The target was the lichenan-specific phosphotransferase enzyme IIA component from Bacillota, part of a bacterial sugar uptake system.

Target sequence: MVDENSIFEIIAYGGNARAKAYEAIERAKNGDFDMAEKHLKEADDEMHKAHDVQTRIIQEEAQGIKQELSVLLVHAQDHLMTAMAERTLIENLIDLYRRVQELEAELKAIKRCCGDEKTDR

The starting binder was a 119-residue nanobody (VHH): EVQLVESGGGLVQPGGSLRLSCAASGFTFSIAYMSWVRQAPGKGLEWVATINSDGSYIDYVDSVKGRFTISRDNAKKSLYLQMNSLRAEDTAVYYCAKGWPFPPTIEYRGQGTLVTVSS

Co-folded model of the target and the binder:
Amino acid sequence: MVDENSIFEIIAYGGNARAKAYEAIERAKNGDFDMAEKHLKEADDEMHKAHDVQTRIIQEEAQGIKQELSVLLVHAQDHLMTAMAERTLIENLIDLYRRVQELEAELKAIKRCCGDEKTDR
Amino acid sequence: EVQLVESGGGLVQPGGSLRLSCAASGFTFSIAYMSWVRQAPGKGLEWVATINSDGSYIDYVDSVKGRFTISRDNAKKSLYLQMNSLRAEDTAVYYCAKGWPFPPTIEYRGQGTLVTVSS
């Protein structure tokens, strides 16, 4: 039987992971890609804590300990799965913001009157 | 654009070893989960292994555990697969893939590298 502490740990670590991933995209929106990467690595660390708890539950079931499926356990798994999906989307959004910033910089360089004449030769 | 280029495949005897490499570009490698997937002749894609951004999380399909080792070098933007104790059932095209450890989502993959294990 899965105890409630393990279920709440999955929810808490998954929630922490989600929060850190959203901090990462907010930093990327403001052009702070170094902090965005740091927050994303922090999200990954929290996600692995949730995964470790889930792995223990799976190992107990493989050893013949019957697990009762509960609404709370299903909810906890849903939290973890959605946090992982959101992390993947945020990674791609961070790359997109980086590319947008690069394109904006190129556009500004082109828009400066005769600005290309200042290229490093 | 995302590019993944696999190398290191070849013909090998059962029990032999090969080391696959993957060169990555066009995305932030240091934050991406990376995977190896394979496709045996006439079969669908099978997930083989996944490694997270810094190597602190690694997982393998049961059939290769203890024989294959996934690794990465973020400075070189490279992914590796050391394959030991190869079996005929390992014969496949091996693809480097960007993606999560749950059933492989092939977001991007390379052209693949053929591994043939034949006696």

The site lay on the target's helices, where acidic residues such as E37, D44 and E91 accompanied the basic K41 and R87, the histidines H48 and H51, and the methionines M47, M81 and M84. Residues are numbered sequentially along each chain, without an antibody scheme.

All structures and binding outcomes here came from computation, and none was measured. Each design was made from, and compared with, the best one so far, called the template. The starting nanobody, which had no reliable pose on the target, was the first template.

## Design 1: positions 101 and 107

Scoring P101->F with E107->T suggested poorer binding to the target. These CDR3 changes exchanged a rigid proline for an aromatic residue and removed a negative charge. Neither binder could be placed with confidence, so no contacts explained the decline, and the starting sequence stayed as the template.

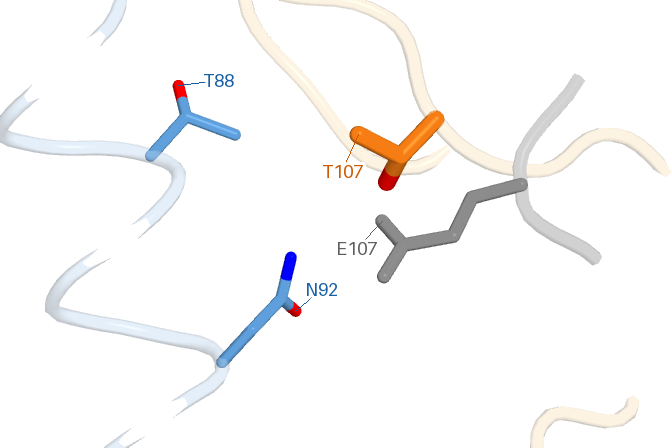
E107->T is shown with target T88 and N92, with the old side chain gray, the new one orange and target residues blue. Dashes in these pictures mark polar contacts in a single prediction; some don't hold up in repeat predictions, and the text doesn't count them.

## Design 2: positions 31, 52 and 101

In this model, I31->L, N52->S and P101->F appeared to leave the binder far better at binding the target. A defined pose emerged. In CDR1, L31 rested against target E37 and E91, while its backbone hydrogen-bonded to target R87. In CDR2, S52 just grazed target H48, and in CDR3, F101 lay against target H51.

Leucine can cover the nonpolar stems of glutamates, and phenylalanine offers histidine a flat surface. No single change could take the credit, though design 1 suggested that F101 was not enough in every setting. All three entered the template.

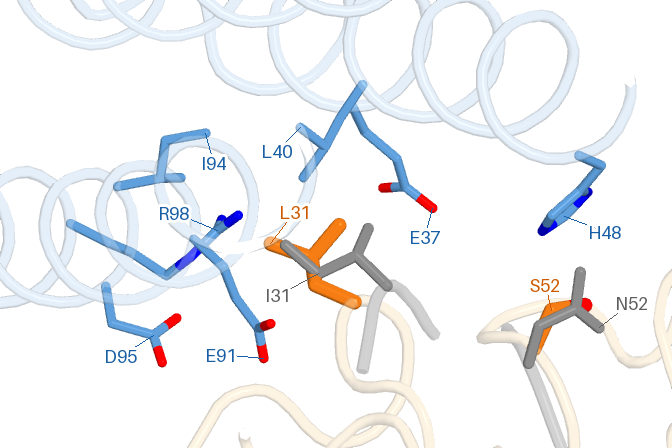
I31->L and N52->S are shown with target residues including E37, H48 and E91.

## Design 3: positions 31 and 101

The predicted interaction of the L31->N, F101->V variant lost much of the template's strength. Binder L31 had covered target E37 and E91, and F101 had met target H51, but the variant had no dependable pose. Polar asparagine and short valine may each have supplied too little nonpolar surface. Neither was kept.

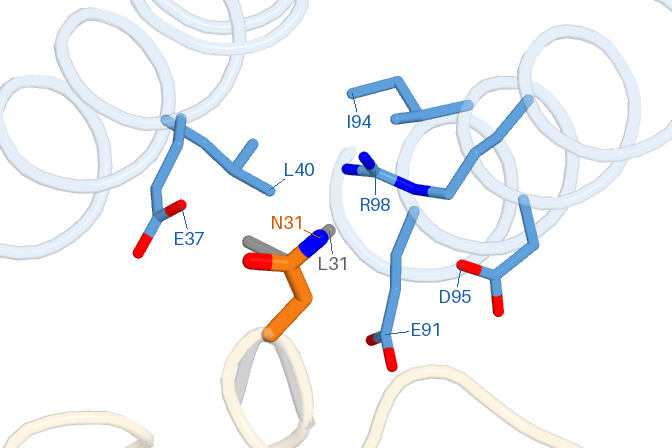
L31->N is laid onto the template's pose, with target residues including E37, L40 and E91.

## Design 4: positions 32 and 100

The A32->S, W100->F variant was predicted to engage the target about as strongly as the template did. In CDR1, A32 had only brushed target E91, whereas serine hydrogen-bonded to it. In CDR3, W100 had spanned target M47, H48, H51 and M84, and the smaller phenylalanine retained only M84. Binder D54 also lost contact with target K41. The new bond may have offset the lost packing, or neither may have mattered much. The template was unchanged.

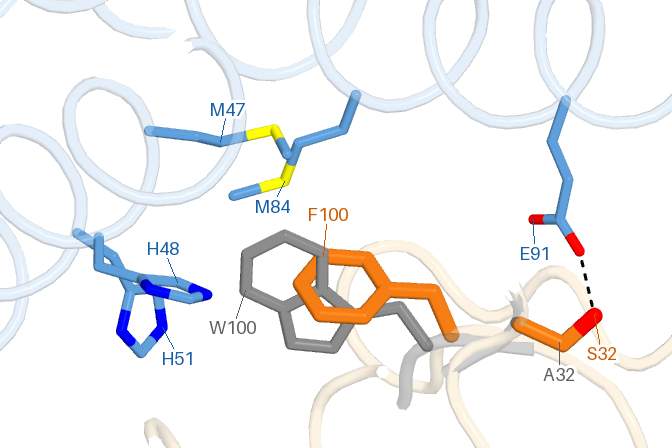
W100->F and A32->S are shown with target M47, H48, H51, M84 and E91.

## Design 5: positions 52 and 102

The prediction was that S52->N with F102->Y greatly weakened binding. Binder S52 had sat at the edge of target H48, and F102 in CDR3 had leaned on target M81. With the starting asparagine restored and a hydroxyl added to the ring, the pose became uncertain. Position 52 may have needed a small residue, or the hydroxyl may have suited the methionine poorly. Both changes were dropped.

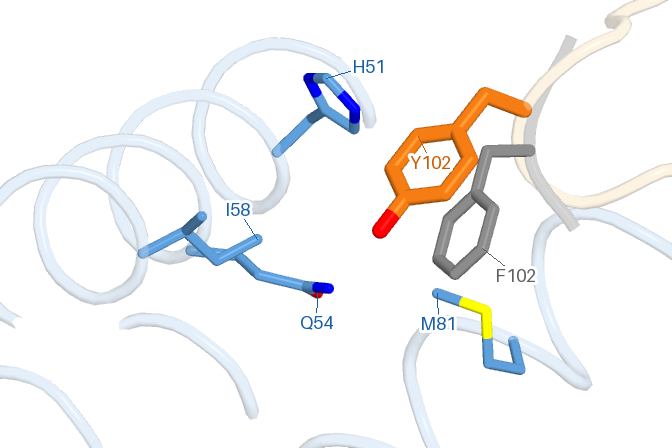
F102->Y is shown with target H51, Q54, I58 and M81.

## Design 6: positions 33 and 101

In this binder, Y33->F with F101->V sharply reduced predicted binding. Y33 in CDR1 had nestled against target D44, H48 and R87, hydrogen-bonding to the first two. Phenylalanine kept the ring but lacked the hydroxyl for such bonds, and no convincing pose remained. Because valine again replaced the ring that met target H51, the loss could not be assigned to the hydroxyl alone. The template stood.

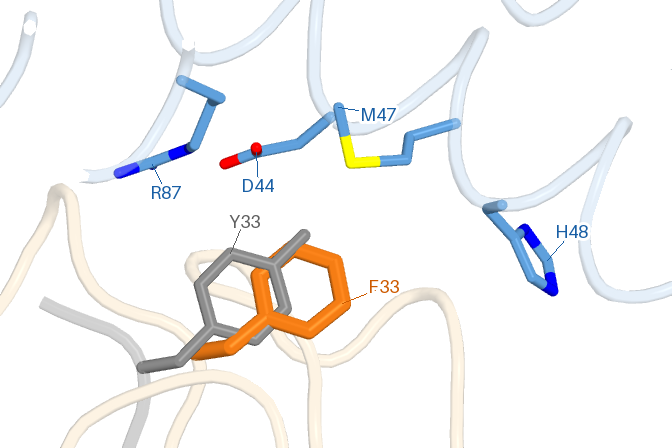
Y33->F is shown with target D44, M47, H48 and R87.

## Design 7: positions 31 and 33

Scoring L31->I with Y33->D suggested far poorer binding. The contacts of binder L31 with target E37 and E91, and of Y33 with target D44, H48 and R87, gave way to an unresolved pose. Aspartate removed the ring and would have brought a negative charge near target D44, a plausible source of repulsion. Isoleucine, which branches closer to the backbone than leucine, may also have fitted less well. Neither was retained.

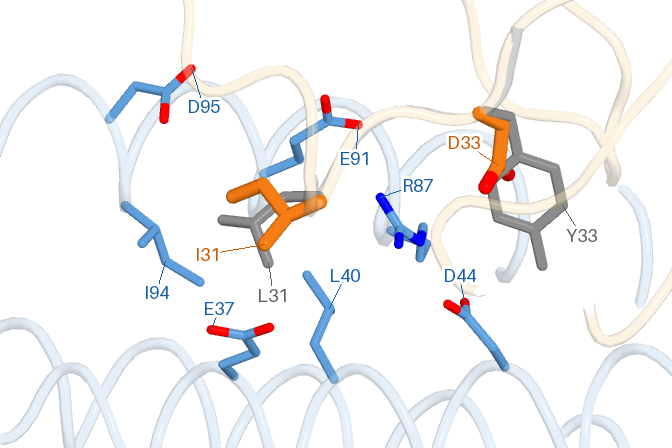
L31->I and Y33->D are laid onto the template's pose, with target residues including E37, D44, R87 and E91.

## Design 8: positions 54, 59 and 107

In this model, D54->Y, D59->Y and E107->L appeared to leave the binder worse at binding the target. In CDR2, Y54 preserved the contact with target K41 and added a hydrogen bond to E37. Y59 replaced a glancing contact with target H51 by packing against both histidines and bonding to H48. Binder Y57 gained a bond to target D45.

However, binder Y33 lost its bond and packing with target H48, and Y57 lost its bond to target H51. L107 also gave up the glutamate's light contact with target T88 and N92. The new tyrosines may have displaced more useful interactions than they supplied, and the design was set aside.

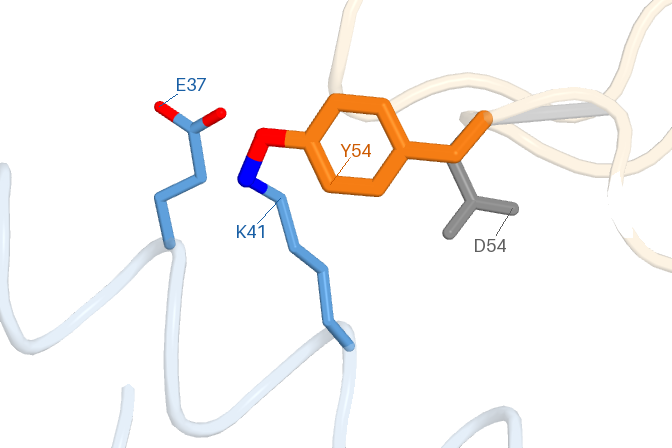
D54->Y is shown with target E37 and K41.

## Design 9: positions 32, 54 and 105

The modelled interaction of the A32->R, D54->G, T105->M variant fell far below the template's strength. Binder A32 had sat near target E91, D54 against target K41, and T105 in CDR3 lightly against target T88. The variant could not be placed reliably. Arginine might have paired with E91 but was perhaps too bulky, while glycine removed a side chain and may have loosened CDR2. None of the changes went forward.

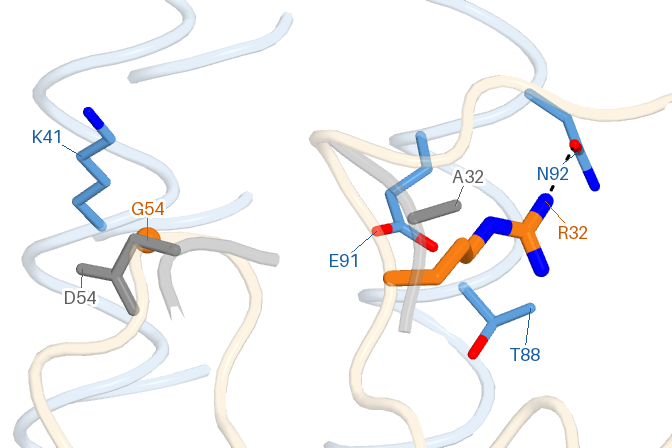
A32->R and D54->G are shown with target K41, T88, E91 and N92.

## Design 10: positions 53 and 57

The S53->A, Y57->H variant was computed to engage the target about as strongly as the template did. In CDR2, A53 skimmed target D44 and R87 just as serine had. H57 maintained the tyrosine's packing against target H48 but lacked its hydrogen bond to H51. This suggested that both hydroxyls were dispensable, at least while a ring remained at 57. The template was not replaced.

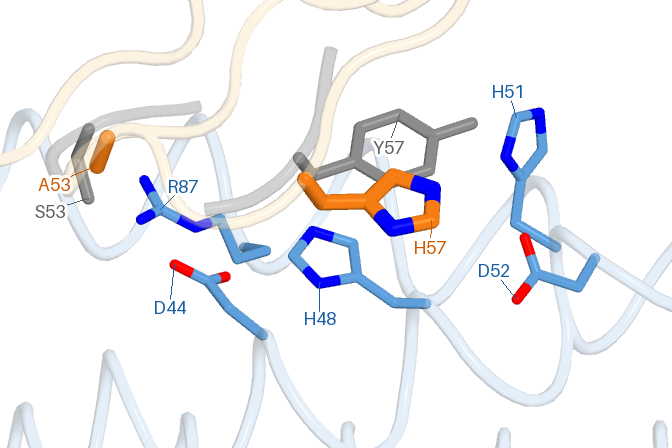
Y57->H and S53->A are shown with target D44, H48, H51, D52 and R87.

## Design 11: positions 33, 57 and 102

In this binder, Y33->D, Y57->V and F102->V greatly reduced expected binding. Each CDR lost a ring: Y33 from target D44, H48 and R87, Y57 from target H48 and H51, and F102 from target M81. No credible pose survived, probably because the shorter side chains could not fill those spaces, although their effects were inseparable. All were discarded.

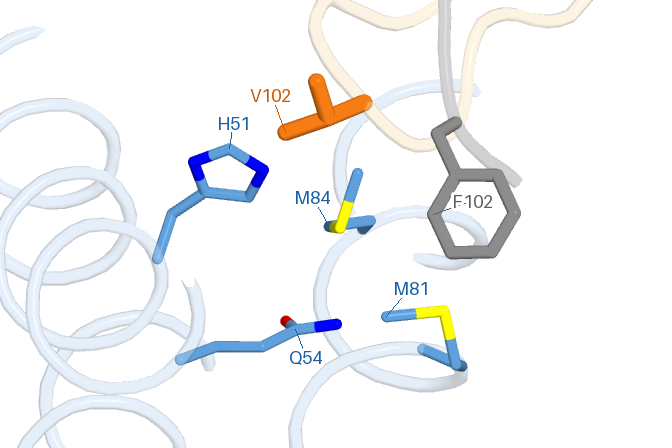
F102->V is laid onto the template's pose, with target H51, Q54, M81 and M84.

## Design 12: positions 100 and 105

Scoring W100->F with T105->Q suggested better binding to the target. As in design 4, F100 kept only target M84 among the tryptophan's partners. Q105 hydrogen-bonded to target T88, which the shorter threonine had scarcely reached. Binder Y57 gained packing against target H51, and binder E107 settled against target T88, though close to the like charge of E91.

Since F100 had brought no gain alongside S32, the reach of glutamine was the likelier explanation, but it was never tested alone. Both changes joined the template.

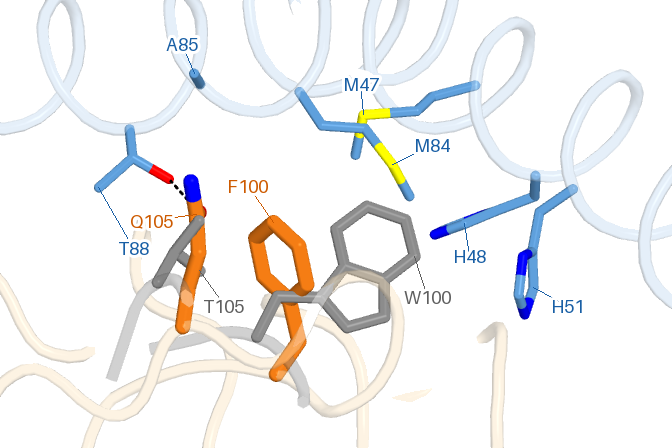
W100->F and T105->Q are shown with target residues including M47, H48, H51, M84 and T88.

## Design 13: positions 57 and 100

In this model, Y57->I with F100->V appeared to leave the binder much worse at binding. Binder Y57 had lain across target H48 and H51, and F100 against target M84, whereas the variant had no clear pose. Both replacements were hydrophobic, which suggested that ring shape or reach mattered at one or both positions. The template kept its rings.

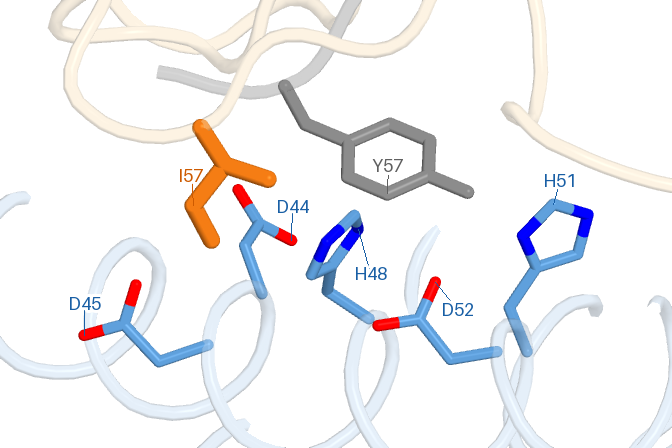
Y57->I is shown with target D44, D45, H48, H51 and D52.

## Design 14: positions 32 and 53

The computed interaction of the A32->R, S53->N variant lost a great deal of strength against the template. Binder A32 had made only slight contact with target E91, as had S53 with target D44 and R87. Enlarging both left the pose undetermined. As in design 9, crowding by arginine was plausible but unproven, since a lightly contacting residue may still have little room. Neither change was adopted.

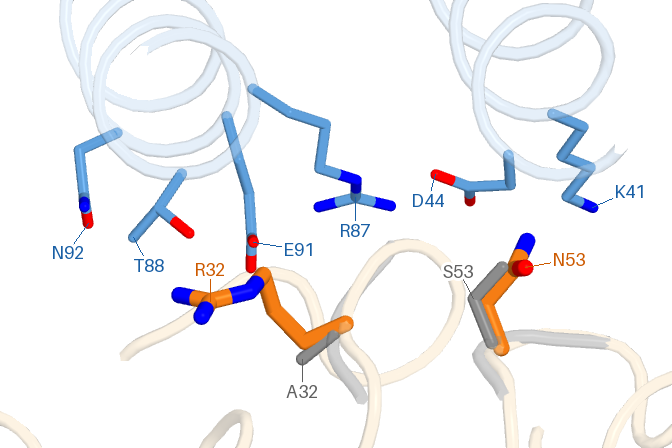
A32->R and S53->N are laid onto the template's pose, with target residues including D44, R87 and E91.

## Design 15: positions 26, 54 and 103

The G26->A, D54->S, P103->L variant was predicted to engage the target far less strongly than the template did. The backbone of G26 in CDR1 had bonded to target R99, D54 had met target K41, and P103 in CDR3 had rested on target M81 and M84. No trustworthy pose remained. Replacing glycine and proline may have reshaped the loops, while serine removed a charge complementary to the lysine. The template stayed as it was.

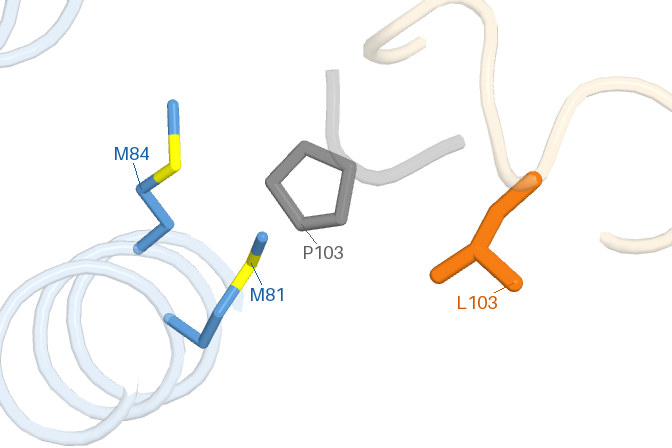
P103->L is laid onto the template's pose, with target M81 and M84.

## Design 16: positions 32, 102 and 104

The prediction was that A32->S, F102->S and P104->E strengthened binding. S32 again turned a faint contact with target E91 into a hydrogen bond. F102, which in this template lay against target H51 and Q54, became a serine with no consistent partner, and position 104 had none before or after.

Elsewhere, binder Y57 gained packing against target D52, while binder D59 bonded to target H51 and F101 packed against it. Binder L31 lost target L40, and P103 left target M81 and M84. CDR3 may have rearranged in favor of the contacts around H51, but the contributions could not be separated. All three changes entered the template.

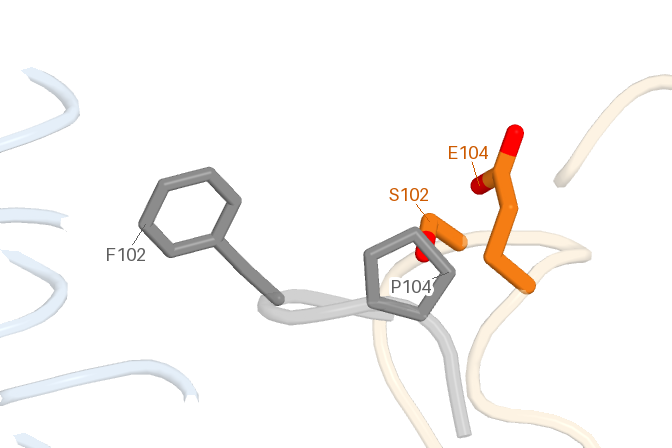
F102->S and P104->E are shown with the old binder laid onto the new pose and no target residue close enough to draw.

## Design 17: positions 32, 57 and 101

In this binder, S32->D, Y57->R and F101->Y severely reduced predicted binding. S32 had bonded to target E91, Y57 had covered target H48, H51 and D52 while bonding to D52, and F101 had met target H51 and M84. The variant lacked a reliable pose. Repulsion between aspartate and E91, loss of the ring at 57 or a poorly accommodated hydroxyl at 101 could each have contributed. None was kept.

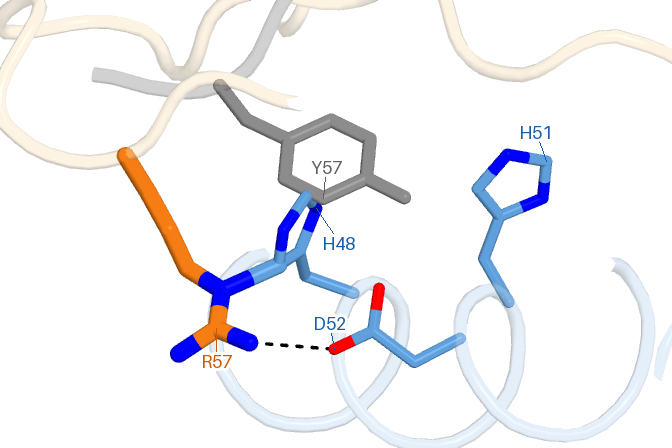
Y57->R is shown with target H48, H51 and D52.

## What the predictions favored

Design 16 was the best overall, with a confidently modelled interface and far better predicted binding than the start. It carried I31->L, A32->S, N52->S, W100->F, P101->F, F102->S, P104->E and T105->Q.

Final sequence: EVQLVESGGGLVQPGGSLRLSCAASGFTFSLSYMSWVRQAPGKGLEWVATISSDGSYIDYVDSVKGRFTISRDNAKKSLYLQMNSLRAEDTAVYYCAKGFFSPEQIEYRGQGTLVTVSS

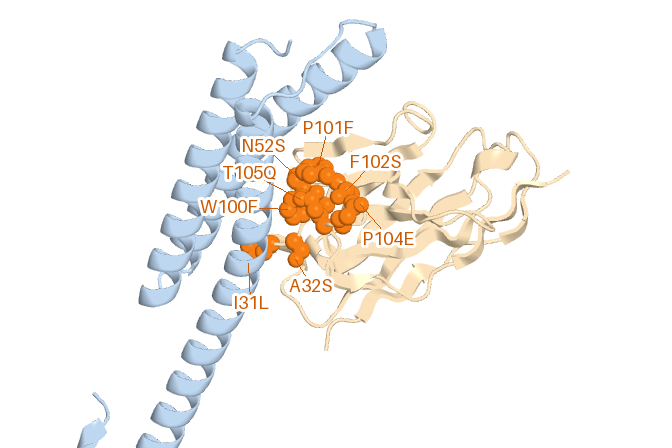
The final complex is shown with the target pale blue, the binder pale orange and side chains that differ from the start as orange spheres.

Around target E91, the predictions favored leucine at binder position 31 for packing and a small residue at 32, where serine offered a hydrogen bond. Binder K98 formed a salt bridge with E91, while binder T28 and E107 bonded to target D95 and N92, respectively. Serine at binder position 52 and glutamine at 105 each accompanied a gain.

Across the target's histidines and methionines, the predictions favored rings on the binder: tyrosine at 33 to bond with target D44 and H48, tyrosine or possibly histidine at 57, and phenylalanines at 100 and 101 against target M84, with the latter also reaching H51. The ring at 102 was dispensable in the final setting.

Because changes always came in groups, the cautions remained inferences. The predictions argued against replacing the binder's rings at 33, 57, 100 and 101 with short or charged residues, placing bulk at 32, pointing new acids toward target D44 or E91, and adding large CDR2 side chains that drew target H48 away from binder Y33.